A site built mostly from β-strands poses a particular chemical problem: hydrophobic side chains lie beside charged and polar ones, and a binder must cover the former without stranding the latter away from water. Here a nanobody (VHH) faced such a site on an RHS repeat domain-containing protein from Cronobacter. All structures, and all judgments of whether binding rose, fell or held, were computed rather than measured.

Target sequence: RLTARETAEHRTEYRHSTLSLEIRRASRAEWRQALLEEREPAWDAVLVFTRNAAGELVSEENHGGKFEYEYDALGNLSSTLCPDGRELATLR

Starting nanobody: QVQLVESGGGLVRTGGSLRLSCAASGSISSLNDMKWYRQAPGLQREWIATINSNGRTLYASSVEGRFTGSRENEETVYLYLNNLEPEDTAVYYCEVIDILNVDFYWGQGTQVTVSS

Numbering runs sequentially along each chain, not by an antibody scheme, and residues belong to the binder unless assigned to the target. Each candidate was made from the parent, the best design up to that point.

## Phe104 to Tyr

For the binder carrying Phe104 to Tyr in CDR3, predicted association was on par with the parent. The change added a hydroxyl to the ring, but neither design could be placed reliably on the target, so contacts offered no explanation. The starting design remained the parent.

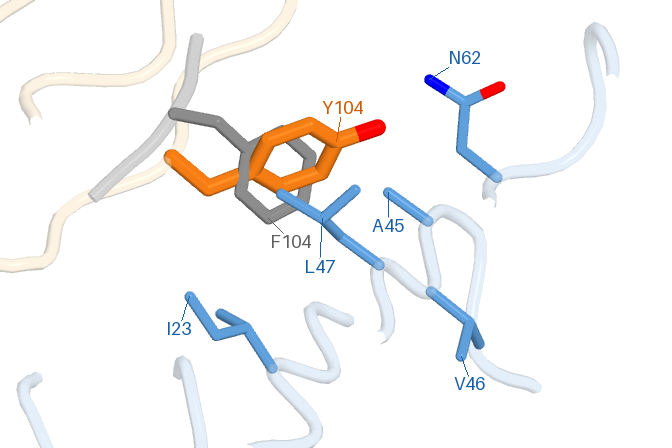
Phe104 to Tyr, with the old side chain gray, the new one orange, and target Ile23, Leu47 and Asn62 blue. Each close-up shows one of several predicted models, with close polar atoms joined by dashes; some don't hold up in repeat predictions, and the text doesn't count them.

## Asp103 to Glu

With Asp103 to Glu applied in CDR3, binding was predicted to be reduced. Glutamate kept the negative charge but carried it one carbon farther out. Reach may therefore have mattered, although neither design had a dependable pose in which to check. The change was dropped.

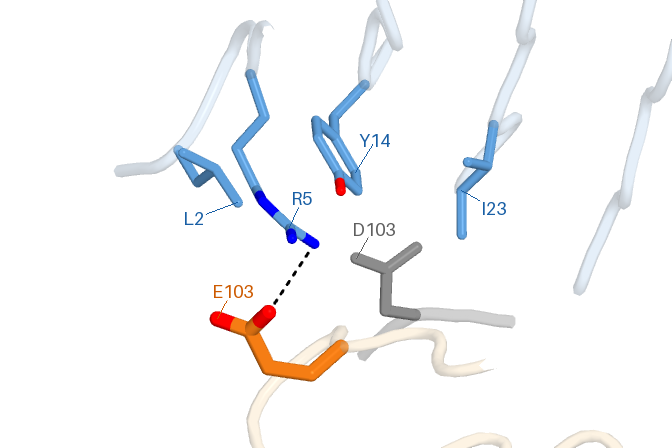
Asp103 to Glu beside target Arg5, Tyr14 and Ile23.

## Leu58 to Tyr and Tyr59 to Trp

Carrying Leu58 to Tyr and Tyr59 to Trp in CDR2, the modelled complex appeared about as stable as the parent's. A pose did emerge, with Tyr58 against target Leu88 and a backbone hydrogen bond from Trp59 to target Arg86. The larger rings brought no net advantage, however, and neither was kept.

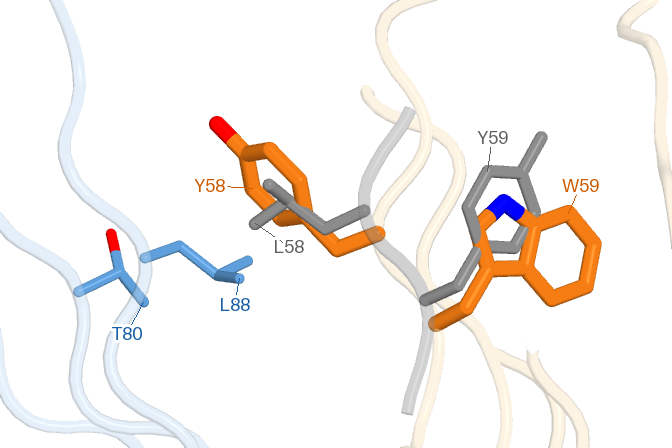
Leu58 to Tyr and Tyr59 to Trp, with target Thr80 and Leu88.

## Tyr59 to Phe

My read of the prediction for Tyr59 to Phe was a probable gain in affinity. Unlike its parent, this candidate had a defined pose, in which Phe59 made a backbone hydrogen bond to target Arg86. Tryptophan had made that bond too, so it did not explain why removing the hydroxyl helped. This candidate became the parent.

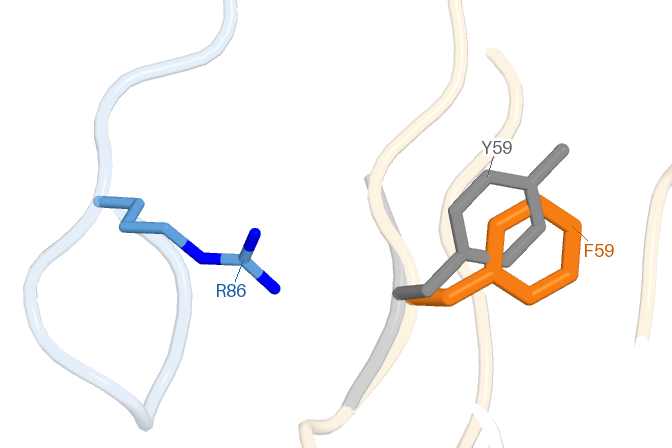
Tyr59 to Phe near target Arg86, with the old binder laid onto the new pose.

## Phe104 to Val

There was reason to expect that Phe104 to Val made binding much stronger. Phenylalanine had rested on the hydrophobic patch of target Ile23, Leu47 and Phe49. Valine kept those partners and added a backbone hydrogen bond to target Arg5. On either side, Asp103 gained packing and a hydrogen bond with target Tyr14, and Tyr105 settled against target Arg5.

The compact, β-branched valine suits an extended backbone, and plausibly let this stretch of CDR3 lie closer to the target. It was carried forward.

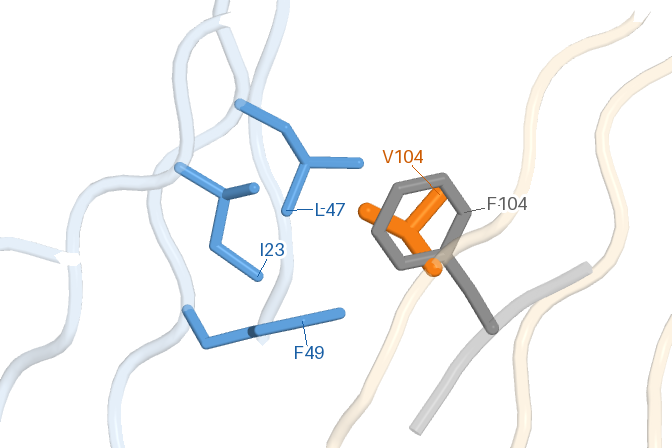
Phe104 to Val among target Ile23, Leu47 and Phe49.

## Asp33 to Tyr and Ile99 to Leu

Predicted affinity after Asp33 to Tyr in CDR1 and Ile99 to Leu in CDR3 was reduced. Asp33 had only grazed target Tyr69 and Thr80, whereas Tyr33 lay against that tyrosine. Ile99 had pressed on target Leu57 and Tyr69, but Leu99 merely brushed the former. Val102 also lost target Leu57, and Asn52 its hydrogen bond to the backbone of target Ala89. Looser CDR3 packing may have outweighed the new ring contact, but neither change was isolated. Both were dropped.

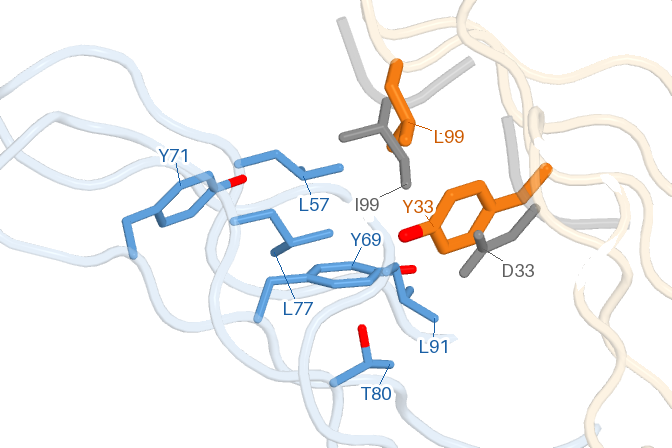
Asp33 to Tyr and Ile99 to Leu, with target Leu57, Tyr69 and Thr80.

## Thr50 to Ser and Asp103 to Val

For the binder carrying Thr50 to Ser and Asp103 to Val, computed association was strongly disfavored relative to the parent. Thr50 in CDR2 had touched target Leu88, while Asp103 had formed a salt bridge with target Arg5 and a hydrogen bond with target Tyr14. Afterward no reliable pose remained. Valine can make neither polar interaction, which seemed the likelier cause, though the lost threonine methyl could have contributed. The parent stood.

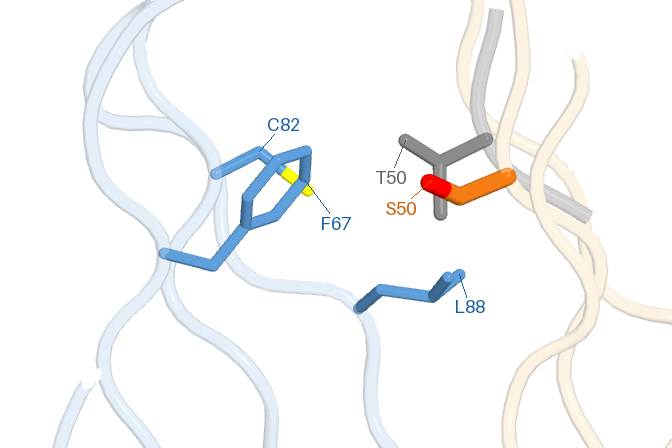
Thr50 to Ser near target Phe67, Cys82 and Leu88.

## Leu58 to Ala

With Leu58 to Ala applied, predicted binding was maintained. Leucine had contacted target Cys82, Arg86 and Leu88, and alanine still reached the last two. Bulk at this CDR2 position therefore seemed dispensable, but without a gain the change was not adopted.

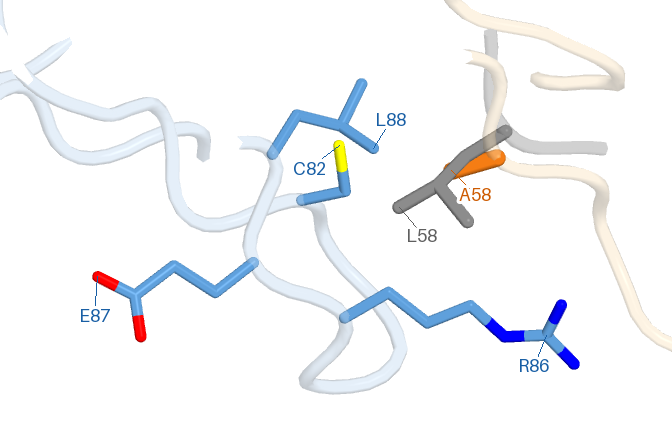
Leu58 to Ala beside target Cys82, Arg86 and Leu88.

## Asp103 to Phe

Carrying Asp103 to Phe, the modelled complex appeared far less stable than the parent's. The ring lay against target Leu2 and Tyr14, but the aspartate's salt bridge and hydrogen bond vanished. Val104 and Tyr105 both lost their hold on target Arg5 as well. Together with the glutamate result, this suggested that a short acidic side chain anchored the whole segment. Asp103 stayed.

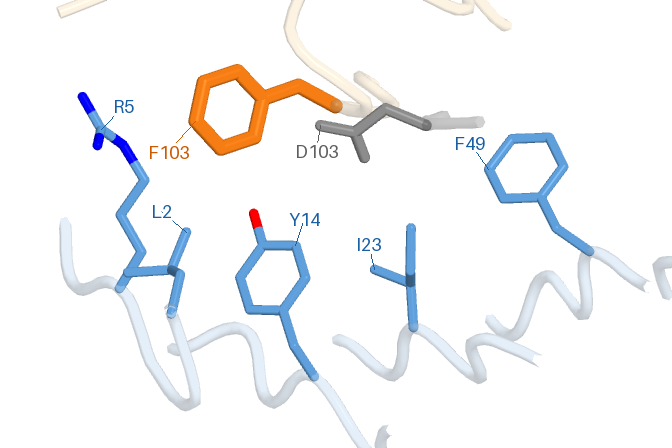
Asp103 to Phe with target Leu2, Arg5 and Tyr14.

## Met34 to Phe

I read the prediction for Met34 to Phe in CDR1 as a probable gain in affinity. Neither side chain touched the target steadily, so the effect was presumably indirect, perhaps through the nanobody's internal packing.

Arg45 gained contact with target Gly64, Ile97 with target Leu47, and Ser61 made a backbone hydrogen bond to target Asp84. Meanwhile Lys35 and Asn52 lost hydrogen bonds to target Tyr69 and Ala89, respectively, and Thr50 left target Leu88. This exchange did not clearly explain the gain. Phe34 joined the parent.

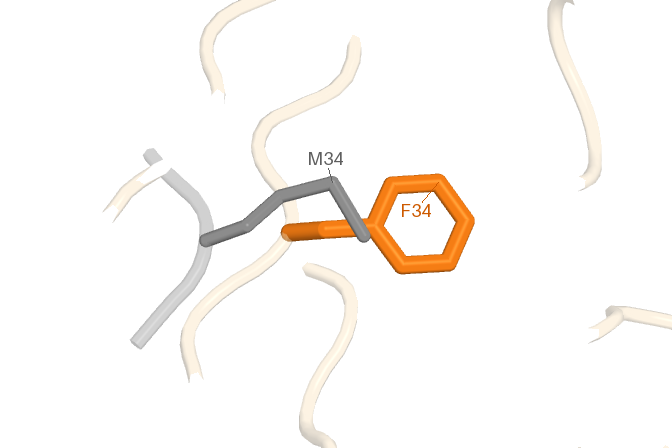
Met34 to Phe, with no target residue close enough to draw.

## Glu95 to Tyr

Glu95 to Tyr, at the base of CDR3, was expected to make binding much weaker. Glutamate's hydrogen bond to target Asn62 gave way to simple packing. Although Leu58 regained target Cys82, Trp106 lost target Leu47 and Gly107 lost its backbone hydrogen bond to target Arg25. The bulky ring may have displaced the framework just beyond CDR3. It was not kept.

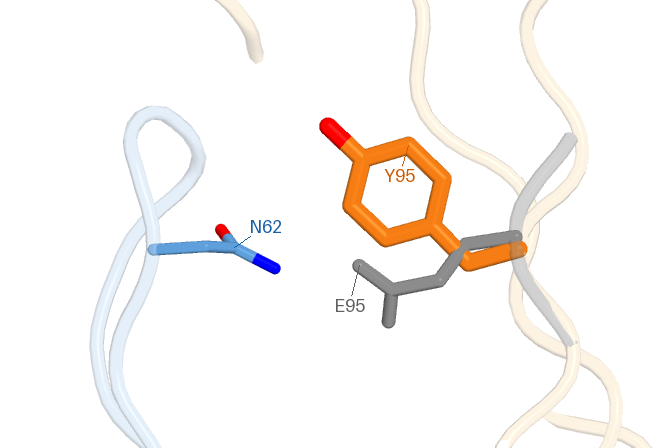
Glu95 to Tyr beside target Asn62.

## Val104 to Leu

Computed affinity after Val104 to Leu was sharply reduced. In this parent, valine had sat on target Ile23 and Leu47 with its backbone bonded to target Arg5; with leucine, no trustworthy pose was found. Since phenylalanine had also fared far worse than valine, hydrophobicity alone seemed insufficient, and small size or β-branching probably mattered. Val104 stayed.

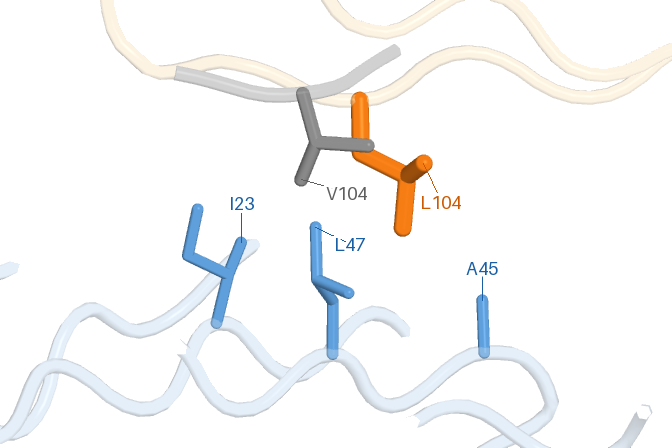
Val104 to Leu near target Ile23, Ala45 and Leu47.

## Leu58 to Ala and Ile97 to Val

For the binder carrying Leu58 to Ala and Ile97 to Val, predicted association was favored over the parent. Position 58 kept target Leu88 and traded target Leu91 for target Arg86. In CDR3, position 97 kept target Phe49 but released target Leu47.

Elsewhere Leu31 met target Leu77, and Asp33 and Lys35 formed hydrogen bonds to target Thr80 and Tyr69, respectively. Arg45, Ser61 and Glu95 lost their respective contacts with target Gly64, Asp84 and Asn62. Smaller side chains may have let CDR1 settle closer. Ala58 alone had been neutral, which hinted at Val97, but that comparison involved a different parent. Both changes were carried forward.

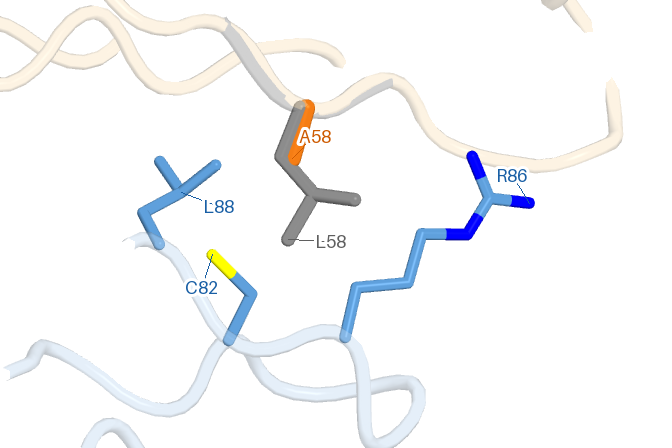
Leu58 to Ala with target Cys82, Arg86 and Leu88, the old binder laid onto the new pose.

## Leu31 to Trp

With Leu31 to Trp applied in CDR1, modelled binding was reduced. Tryptophan preserved leucine's contact with target Leu77 and also reached target Asn76. Gln3 picked up target Thr7, while Arg56 stopped packing against target Ala89. The large ring may have shifted the binder, though the contacts gave no clear cause. Leu31 was retained.

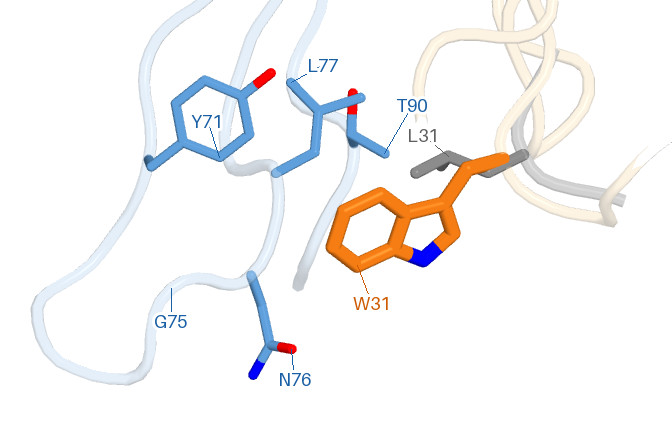
Leu31 to Trp near target Tyr71, Asn76 and Leu77.

## Ile99 to Met

Carrying Ile99 to Met, the predicted complex appeared far less stable than the parent's. Isoleucine had spanned target Leu57, Tyr69 and Leu77; methionine missed the last. Leu31 also lost target Leu77, Asp33 its hydrogen bond to target Thr80, and Tyr37 its contact with target Phe67, while Trp47 gained target Arg86. Isoleucine's rigid, β-branched shape probably braced this region, a reading consistent with the earlier candidate containing Leu99. The change was dropped.

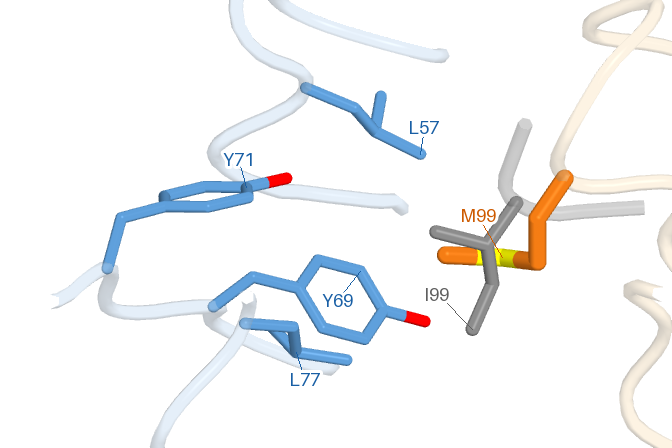
Ile99 to Met among target Leu57, Tyr69 and Leu77.

## Ser53 to Asn and Val104 to Leu

My read of the prediction for Ser53 to Asn with Val104 to Leu was a large probable loss in affinity. In CDR2, Asn53 rested on target Thr90, which serine had only skimmed. Leu104 kept target Ile23, Leu47 and Phe49 but lost the backbone hydrogen bond to target Arg5.

Asp103 lost its hydrogen bond to target Tyr14, and Tyr37 left target Gly64 and Phe67. Gln108 gained a hydrogen bond to target His10, but Arg45 approached the like charge of target Arg25. Leucine was the likelier culprit, having been damaging alone in an earlier parent. Neither change was kept.

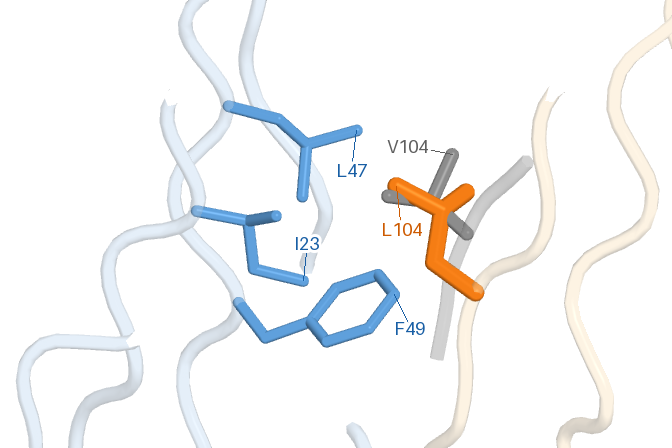
Val104 to Leu with target Ile23, Leu47 and Phe49.

## The resulting design

The best design combined Met34 to Phe, Leu58 to Ala, Tyr59 to Phe, Ile97 to Val and Phe104 to Val. It was predicted to bind far better than the start, with a confidently modelled interface.

Final sequence: QVQLVESGGGLVRTGGSLRLSCAASGSISSLNDFKWYRQAPGLQREWIATINSNGRTAFASSVEGRFTGSRENEETVYLYLNNLEPEDTAVYYCEVVDILNVDVYWGQGTQVTVSS

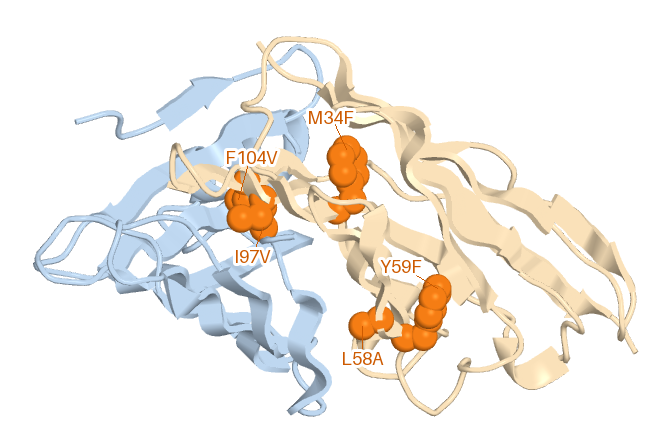
The whole final complex, with the target pale blue, the binder pale orange and side chains that differ from the start as orange spheres.

For this target, the predictions favored a closely fitted CDR3. They called for a short acid at 103 to meet target Arg5 and Tyr14, a compact valine at 104 over target Ile23, Leu47 and Phe49, and isoleucine at 99 across target Leu57, Tyr69 and Leu77. The framework aromatics Tyr37, Trp47 and Trp106 widened the interface, CDR2 covered target Arg86 and Leu88, and Lys35 and Glu64 formed salt bridges with target Glu60 and Arg86, respectively.

The predictions also favored phenylalanine at 34 and 59, and the smaller Ala58 and Val97 as a pair. They argued against large rings at 31, 95 and 104, against lengthening or removing the acid at 103, and against treating similar hydrophobic residues as interchangeable at 99 and 104.